# Nanobody design against an HTH-type transcriptional regulator

The target is an HTH-type transcriptional regulator from Pseudomonadota, possibly one domain of a longer protein. The site posed a mixed chemical problem. Much of it was greasy: target residues L16, L19, F90, M93, W94, A97 and M98 offered aliphatic and aromatic surface. Charged residues R25, E29 and R87 sat close by. A binder therefore had to fill an oily surface without crowding it, and place the right charges beside it.

Target: MAYINAVSAPMLAPLLAALADPTRRAIYESLHGAPRPVGEIAHGFPVSRPAVSQHLKALRQAGLVTETRMGTRHLYAADPAAALELRNYFQAMWERAMRAYTAHVATEESRRVRKPRRT

The binder was a nanobody, numbered sequentially along the chain rather than by an antibody scheme.

Starting design: QVQLQESGGGSVQPGGSLTLSCAASGYGFIIFVMGWFRQAPGKENEGVAAIFSLDGRTTYADSVKGRFTISRDNAKDTVYLRMNSLKPEDTAIYYCASLTYDRRSGKPSVYWGQGTQVTVSS

The predicted pose of the binder on its target:
Amino acid sequence: MAYINAVSAPMLAPLLAALADPTRRAIYESLHGAPRPVGEIAHGFPVSRPAVSQHLKALRQAGLVTETRMGTRHLYAADPAAALELRNYFQAMWERAMRAYTAHVATEESRRVRKPRRT
Amino acid sequence: QVQLQESGGGSVQPGGSLTLSCAASGYGFIIFVMGWFRQAPGKENEGVAAIFSLDGRTTYADSVKGRFTISRDNAKDTVYLRMNSLKPEDTAIYYCASLTYDRRSGKPSVYWGQGTQVTVSS
Repeated sequence: MAYINAVSAPMLAPLLAALADPTRRAIYESLHGAPRPVGEIAHGFPVSRPAVSQHLKALRQAGLVTETRMGTRHLYAADPAAALELRNYFQAMWERAMRAYTAHVATEESRRVRKPRRT
Repeated sequence: QVQLQESGGGSVQPGGSLTLSCAASGYGFIIFVMGWFRQAPGKENEGVAAIFSLDGRTTYADSVKGRFTISRDNAKDTVYLRMNSLKPEDTAIYYCASLTYDRRSGKPSVYWGQGTQVTVSS
């Protein structure tokens, strides 16, 4: 379990790059649940259906969404494994940031007060 | 670069309520996590609450579950911490923080605010 949560930065770089576009990120954030066709997804955004389709292609190529065919329709949904990896990565980064902030606050306290306290 | 602006701190009696807000501003950034830390006198820094923007999931410290609620404005880079049923042990400096992706560096970075004081006393 810990190995799955320890995704390396090179493996995550394409995922992060794919989410750096604000419109593409908003499209990804809208994909929570049952697979949906492009027309339904595009209804929620002020961009053309072809533009939404290109964003979905970029997300799929990065591994963030899955495409399922149902007859002539292409349905899209967030890939749950990729979503879990991103969440675990950001959770770990968040916990690391909290520890670093604690050290920062302690350093600022020492800078203002010359004499550290004993235990 | 990202700048975080906190507001909403103050003094209240036990059982009172406060809502903190944190607005992120700047250009060329994507925020993945926003949340709150607190530092009480003589205690280590404690994570209070965080919200993950990609799926909207939240986490809370056990000490605040059921009393505090973190929420995000989906259209803006602003988070809120609604604090109900406040206790004297909630007295602390509350810091907003964000885990942000900087497109220029291609690496995640952490930004935090200057803190806002919350005091709960009779």

In the starting model, binder residues V33, F52, A97 and L99 lay against the aromatic surface. D55 formed a salt bridge with target R87, while R57 put a second positive charge near that same arginine. All structures and binding effects described here were calculated by models; none was measured in the laboratory.

Each design below was compared with the working design, meaning the best one so far.

## 1. V33I/S53V/A97W

V33, in CDR1, packed against target F90 and W94. S53, in CDR2, hydrogen-bonded to target R25, and A97, in CDR3, rested on W94. The substitutions made all three side chains larger and greasier.

The result was a large predicted loss, and the working design stayed as it was. The model did not place the new side chains reliably, so contacts could not explain the drop.

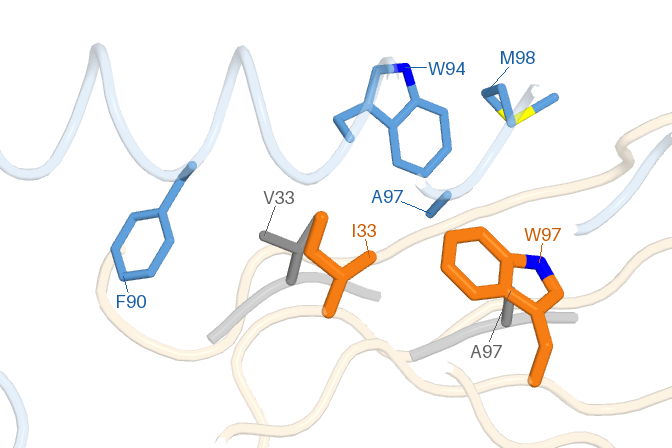
V33I and A97W, shown with target residues F90, W94, A97 and M98; old side chains are gray, new ones orange and the target's blue. In every panel, a dashed line is a polar contact in that particular model; the text counts only contacts that most of the models share.

## 2. S53L/D55L

Both CDR2 positions faced charged target residues: S53 hydrogen-bonded to R25, and D55 held the salt bridge with R87. Leucine replaced each.

This design was less likely to bind, by the model, and was not kept. L53 made only slight contact with target E29, while L55 packed against H32 and A83. The backbone hydrogen bond from binder I31 to R25 also disappeared. Leucine cannot pair with a positive charge, which probably contributed.

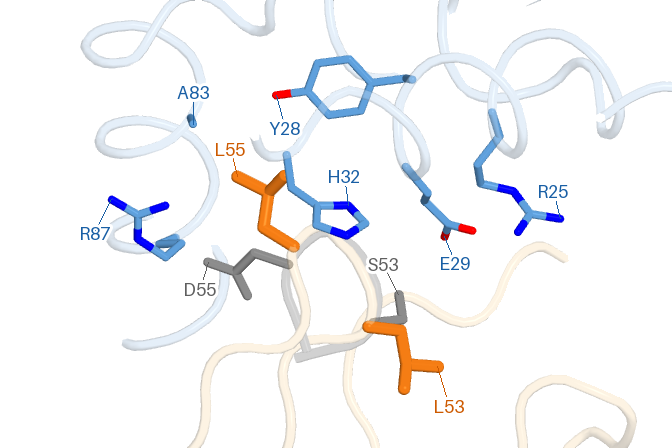
S53L and D55L, with target residues R25, Y28, E29, H32, A83 and R87.

## 3. L54Y/V110L

L54, in CDR2, packed among target L19, Y28, L86 and F90. V110, in CDR3, lay against A97. One substitution introduced an aromatic ring with a hydroxyl; the other lengthened an aliphatic side chain.

Predicted binding was reduced, so neither substitution was carried forward. Neither new side chain had a trustworthy position in the model, and the cause stayed open.

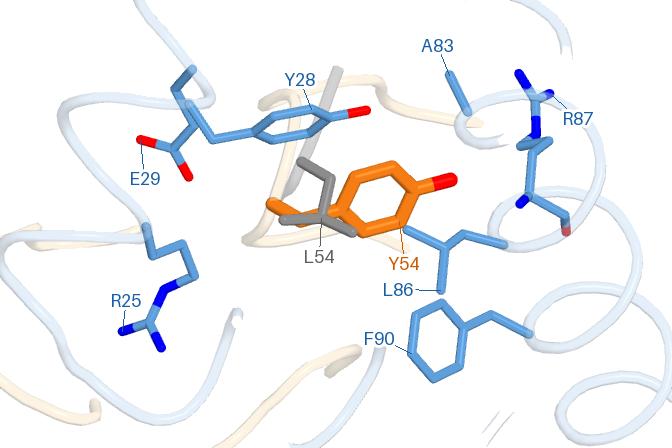
L54Y, with target residues R25, Y28, E29, A83, L86, R87 and F90.

## 4. R57Y/R103I

R57, in CDR2, packed on target R87 despite their matching positive charges. R103, in CDR3, packed on A20 and P22. Both substitutions removed a positive charge from the binder.

This design strongly outperformed the working design in silico and replaced it. Y57 still packed on R87, whereas I103 only grazed A20. Elsewhere, binder P108 gained contact with A6 and the V110 backbone hydrogen-bonded to that of A2, although the hydrogen bonds from I31 and S53 to R25 were lost. Relief of the repulsion at R87 is a likely reason, but the two substitutions were not separated.

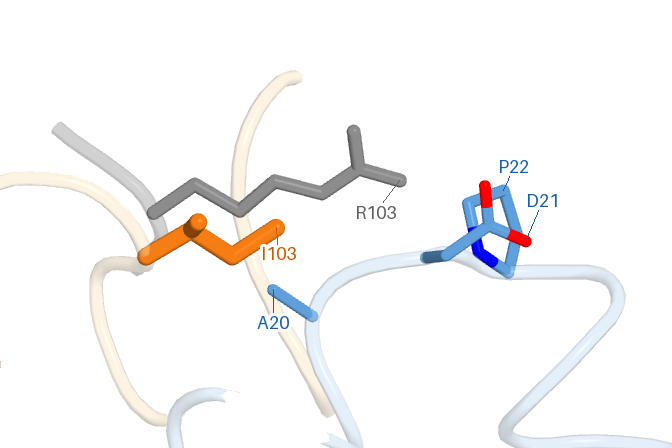
R103I, with target residues A20, D21 and P22.

## 5. D55N/L99Y

D55 now packed on target H32 as well as forming its salt bridge with R87. L99, in CDR3, sat against F90, M93 and W94. Asparagine removed the negative charge at 55; tyrosine put a larger, more polar side chain at 99.

Predicted binding was much weaker, and the working design was retained. N55 had no steady target contact. Y99 hydrogen-bonded to Y89 and packed on Y89, F90 and M93, but no longer on W94. The lost charge pairing with R87 probably mattered, though the change at 99 may have contributed too.

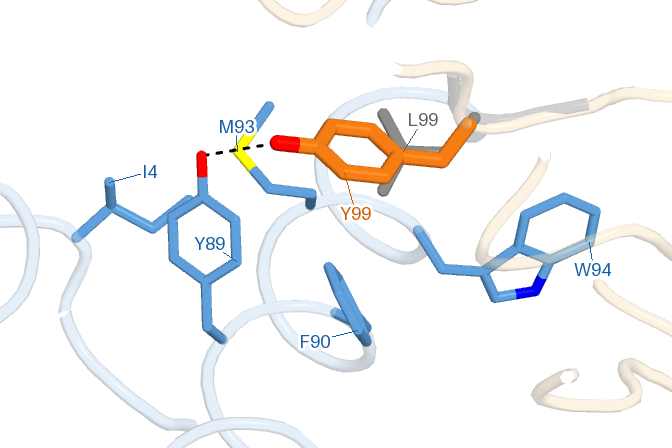
L99Y, with target residues I4, Y89, F90, M93 and W94.

## 6. V33D/F52N

V33 packed on target W94, and F52, in CDR2, covered R87, F90 and Q91. The substitutions exchanged an aliphatic side chain for a charged one and an aromatic ring for a polar amide.

The model gave a large predicted loss, so both substitutions were dropped. It offered no reliable placement for D33 or N52. Putting charge and polarity against an aromatic surface is a plausible cause, but the contacts could not confirm it.

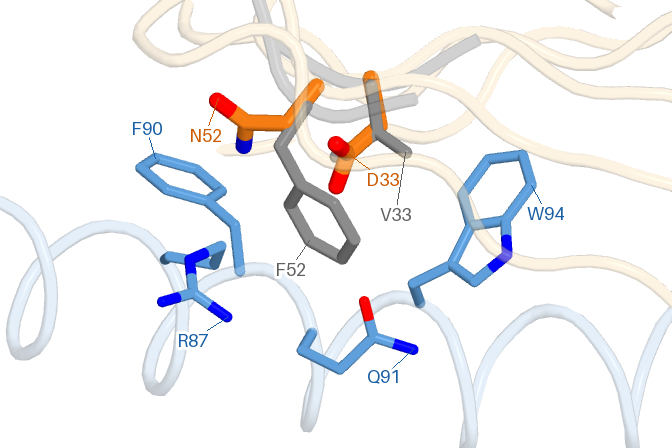
V33D and F52N, with target residues R87, F90, Q91 and W94.

## 7. L99D/Y101R

L99 packed on target F90, M93 and W94, while its CDR3 neighbor Y101 lay on L16 and F90. Here a negative and a positive side chain took their places.

By the model, this design was far less likely to bind, and it was set aside. D99 made only light contact with M93 and W94, and R101 was similarly loose against L16, Y89, F90 and M93. The whole pose shifted, costing P108 its contact with A6 and V110 its contacts with A2 and I4. Charged groups are poorly suited to so greasy a surface, which probably explains part of the loss.

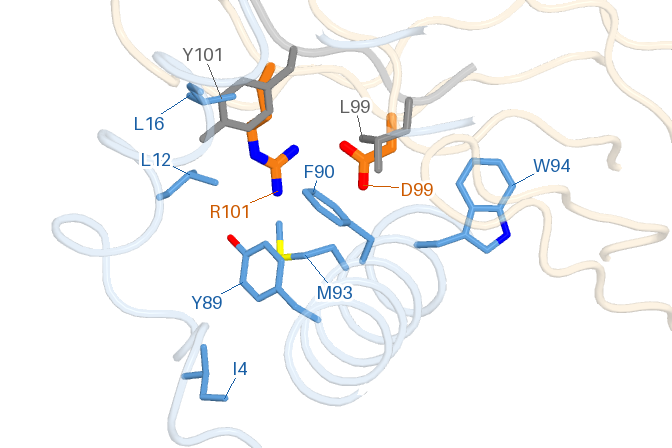
L99D and Y101R, with target residues I4, L12, L16, Y89, F90, M93 and W94.

## 8. D55L/L99W

This design changed D55, which bridged to target R87 and packed on H32, together with L99, which packed on F90, M93 and W94. Leucine was neutral at 55, while tryptophan was much bulkier at 99.

It underperformed badly in silico, leaving the working design in place. L55 packed on A83. W99 reached Y89, F90 and M93 but left W94, and P108 lost its packing on A6 and M93. The missing negative charge opposite R87 is a likely factor; the share due to tryptophan cannot be separated.

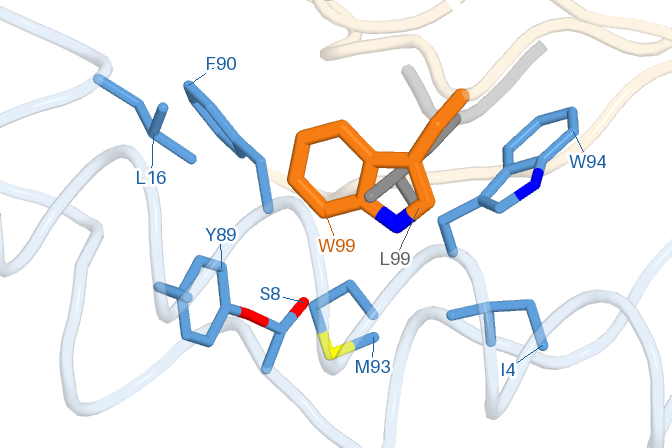
L99W, with target residues I4, S8, L16, Y89, F90, M93 and W94.

## 9. S53P/P108I

By this point S53 only brushed target E29. P108, in CDR3, packed on A6 and M93. The substitutions put proline at 53 and a branched aliphatic side chain at 108.

Predicted binding was improved, and both substitutions entered the working design. P53 still touched E29 only lightly, while I108 packed on A6 and F90. Binder I30 also gained packing on L19, and N74 on E29. Isoleucine's greasy side chain suits this surface, a possible reason for the gain, but proline's share is unknown.

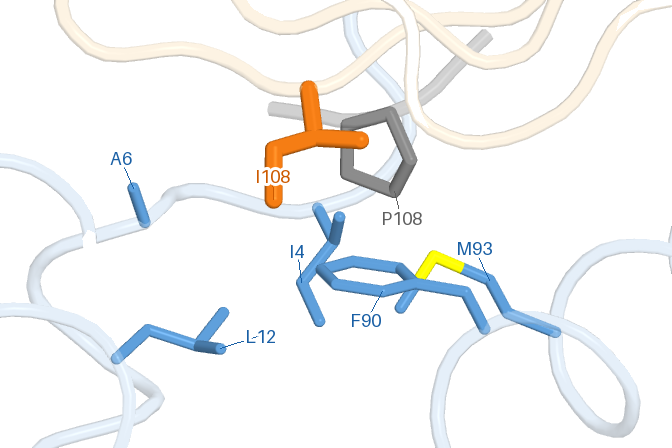
P108I, with target residues I4, A6, L12, F90 and M93.

## 10. Y101F/I108V

Y101 packed on target L16, and I108 on A6 and F90. Phenylalanine removed a hydroxyl, and valine trimmed the aliphatic side chain slightly.

Predicted binding was essentially unchanged, so the working design was left alone. F101 packed on V7 and L16. V108 moved its packing to M93 and gained a backbone-to-backbone hydrogen bond with N5. Both replacements stayed hydrophobic, which may be why the model tolerated them.

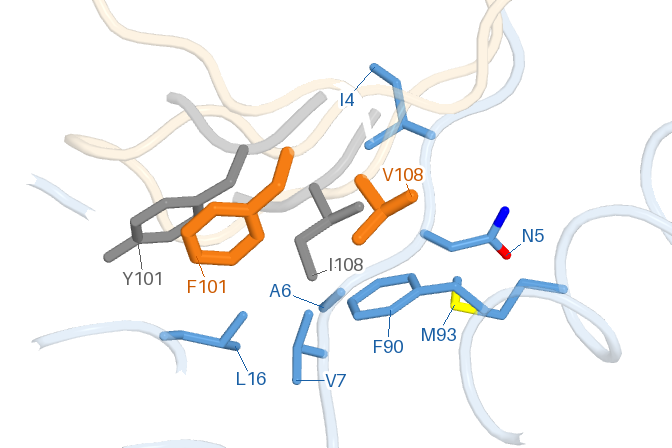
Y101F and I108V, with target residues I4, N5, A6, V7, L16, F90 and M93.

## 11. Y57D/L99V

Y57 packed on target R87, and L99 on F90, M93 and W94. Aspartate offered a negative charge to the arginine; valine shortened the side chain at 99.

A severe predicted loss followed, and neither substitution was adopted. D57 did form a salt bridge with R87, but V99 no longer packed on F90. The pose shifted, and D55 and L54 lost their contacts with H32. The smaller valine probably filled the greasy surface less well, though D57 may also have done harm.

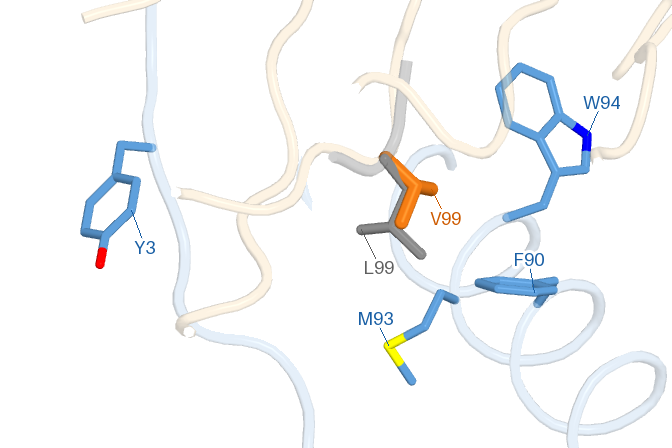
L99V, with target residues Y3, F90, M93 and W94.

## 12. V33S/A97L

V33 packed on target F90 and W94, with A97 nearby on W94. Serine made position 33 small and polar, while leucine added bulk at 97.

Predicted binding was far weaker, so the working design stood. S33 only skimmed W94, although L97 packed on it. Binder F52 lost its contact with R87, and I30 its contact with L19. The loss of greasy surface at 33 likely hurt, with any effect of L97 unresolved.

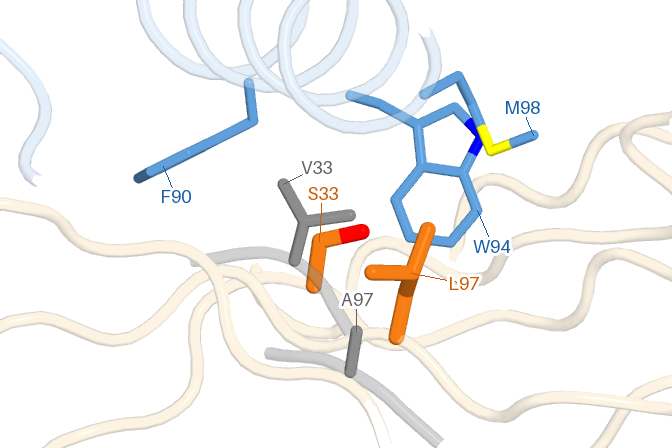
V33S and A97L, with target residues F90, W94 and M98.

## 13. V33A/A97V/V110F

V33 packed on target F90 and W94, A97 packed on W94, and V110 lightly touched M1, A97 and M98. The substitutions shrank the first side chain and enlarged the others.

In silico, this design underperformed, and it was not carried forward. A33 kept W94 but lost F90. V97 remained on W94, while F110 packed on W94, A97 and M98 and gained a backbone-to-backbone hydrogen bond with Y3. Alanine's smaller greasy surface may account for some of the loss, but the three effects were not separated.

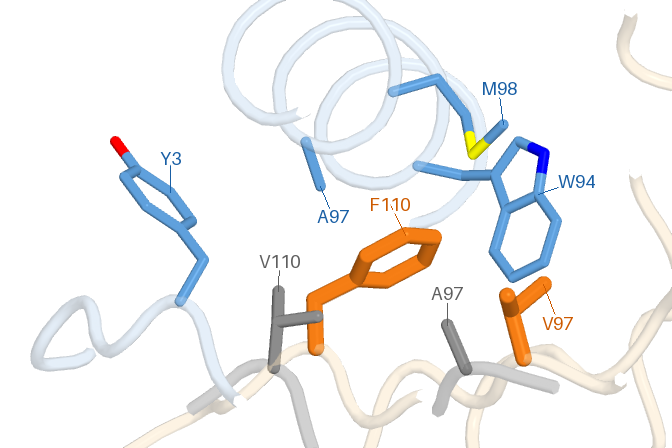
A97V and V110F, with target residues Y3, W94, A97 and M98.

## 14. L99M/S109F

L99 packed on target F90, M93 and W94. S109, also in CDR3, barely met Y3. Methionine was a flexible, greasy replacement; phenylalanine added an aromatic ring.

The model saw no real change in binding, and the working design was kept. M99 retained all of L99's packing partners, consistent with its similar size and greasiness. F109 gained packing on M1 and Y3, but binder L54 lost L19 and W112 lost M98.

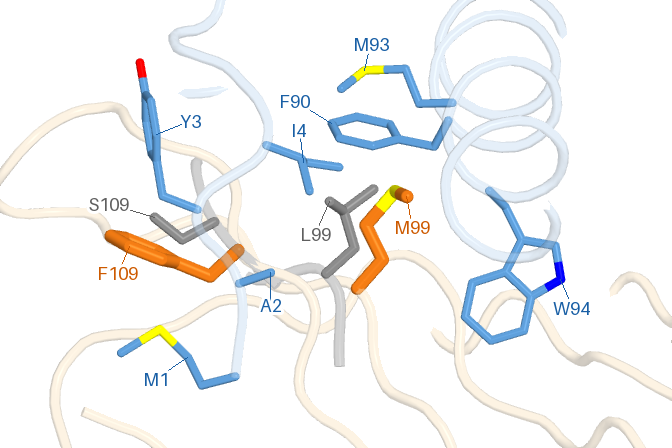
L99M and S109F, with target residues M1, A2, Y3, I4, F90, M93 and W94.

## 15. D55Y/Y101I

D55 bridged to target R87 and packed on H32, while Y101 packed on L16. Tyrosine gave position 55 a large neutral side chain, and isoleucine removed the ring at 101.

This design was far less likely to bind, by the model, so both substitutions were discarded. Y55 packed broadly on Y28, H32, A83, L86 and R87, and I101 stayed on L16. The extra packing apparently did not make up for the lost charge pairing, although the change at 101 could also have contributed.

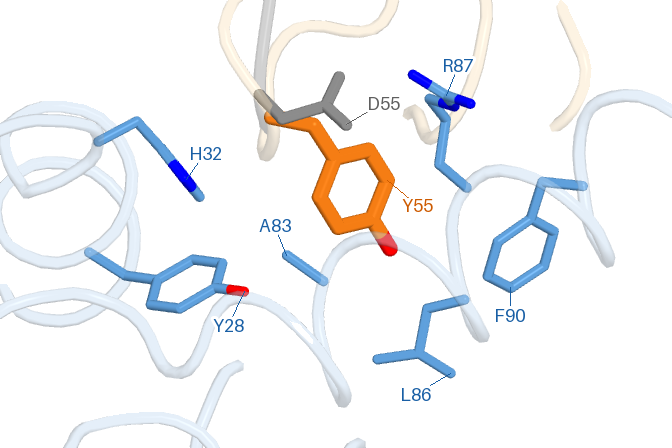
D55Y, with target residues Y28, H32, A83, L86, R87 and F90.

## 16. K107E/I108L

K107 lightly touched target A6, beside I108, which packed on A6 and F90. Glutamate reversed the charge at 107, and leucine rearranged the aliphatic side chain at 108.

Predicted binding held level, and the working design did not change. E107 had no steady contact, and L108 packed on M93. Binder R72 gained a salt bridge with E29 as N74 lost its contacts there. Position 108 kept its greasy character, which may have helped hold binding steady.

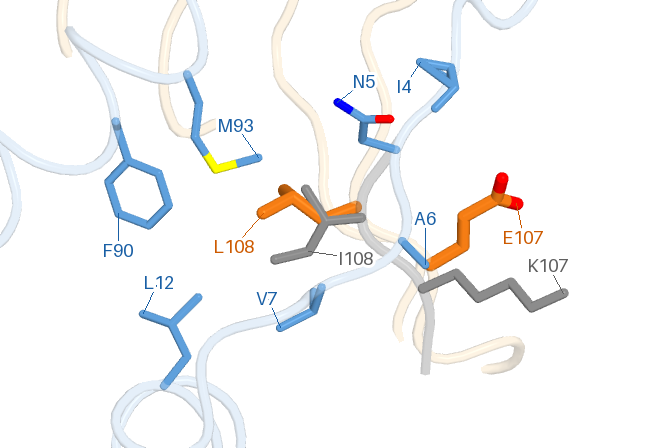
K107E and I108L, with target residues I4, N5, A6, V7, L12, F90 and M93.

## 17. I30L/G35I/K107W

I30 packed on target L19 and R25, G35 slightly touched W94, and K107 grazed A6. This design reshaped one aliphatic side chain and added considerable bulk at the other two positions.

There was a large predicted loss, and none of the substitutions was retained. L30 kept R25 but lost L19, I35 packed on W94, and W107 packed on N5. Meanwhile, binder V33 lost both F90 and W94. Bulk at 35 may have disturbed V33, but the contacts do not prove it.

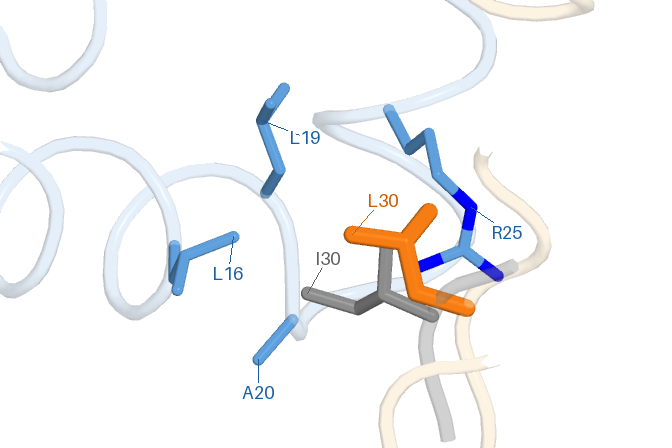
I30L, with target residues L16, L19, A20 and R25.

## 18. F32L/A97V/V110L

F32, in CDR1, packed on target L16 and F90. A97 packed on W94, and V110 lightly touched M1, A97 and M98. An aromatic side chain became aliphatic, and two small aliphatic ones grew.

Predicted binding was stronger, and all three substitutions joined the working design. L32 kept F90, V97 stayed on W94, and L110 packed on W94 and A97. I30 gained L16, and R72 formed a salt bridge with E29, while L99 lost F90. The added aliphatic surface near W94 is a likely contributor, but no single substitution can take the credit.

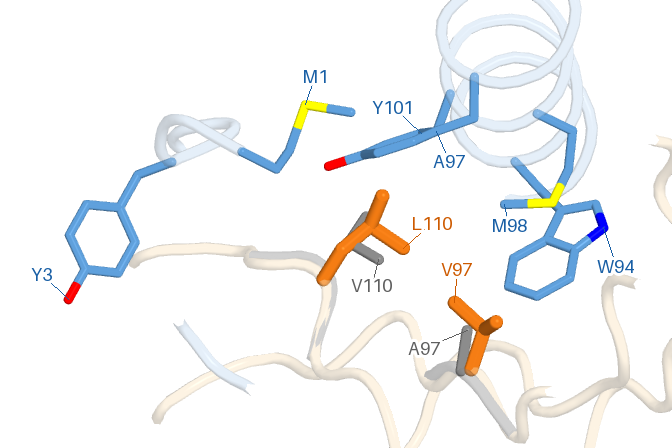
A97V and V110L, with target residues M1, Y3, W94, A97, M98 and Y101.

## Overall best design

The last working design was the best overall, with a large predicted gain over the start. It carried F32L, S53P, R57Y, A97V, R103I, P108I and V110L.

Final design: QVQLQESGGGSVQPGGSLTLSCAASGYGFIILVMGWFRQAPGKENEGVAAIFPLDGYTTYADSVKGRFTISRDNAKDTVYLRMNSLKPEDTAIYYCVSLTYDIRSGKISLYWGQGTQVTVSS

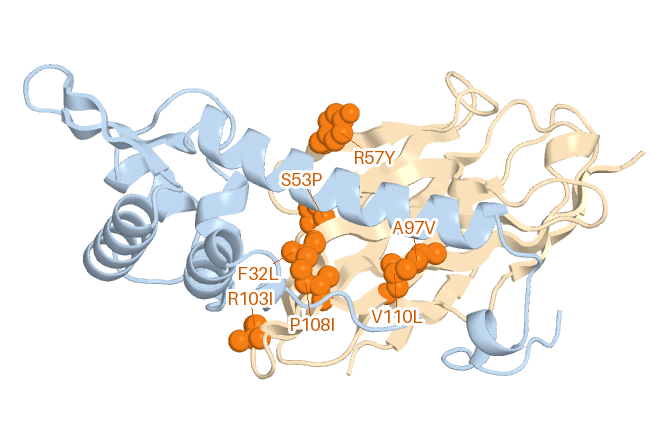
The whole final complex, with the target pale blue, the binder pale orange, and side chains that differ from the start as orange spheres.

## What this target wants from a binder

The predictions favor a greasy center with a negative charge beside it. At position 55, aspartate pairs with target R87. Every neutral replacement there came with a predicted loss, though always alongside another substitution. Position 57 also meets R87: the working design gained when tyrosine replaced arginine there, and aspartate appeared in a losing design despite its new salt bridge.

Position 99 needs a medium-sized, flexible, greasy side chain against F90, M93 and W94. Leucine served well and methionine was tolerated, while designs with aspartate, tyrosine, tryptophan or valine fared much worse. Valine remains the safest choice at 33, facing F90 and W94, since every design that changed it lost predicted binding.

Near W94 and A97, modest aliphatic side chains at 97 and 110 look favorable, but context matters: V97 and L110 each also appeared in losing designs. Position 108 accepts isoleucine, valine or leucine. Position 101 tolerates tyrosine or phenylalanine against L16.

What to avoid, by these predictions, is charge on the aromatic surface, positive charge facing R87, and heavy bulk at 35. Most substitutions were tested in combination, so these remain working rules, and new contacts alone did not guarantee a predicted gain.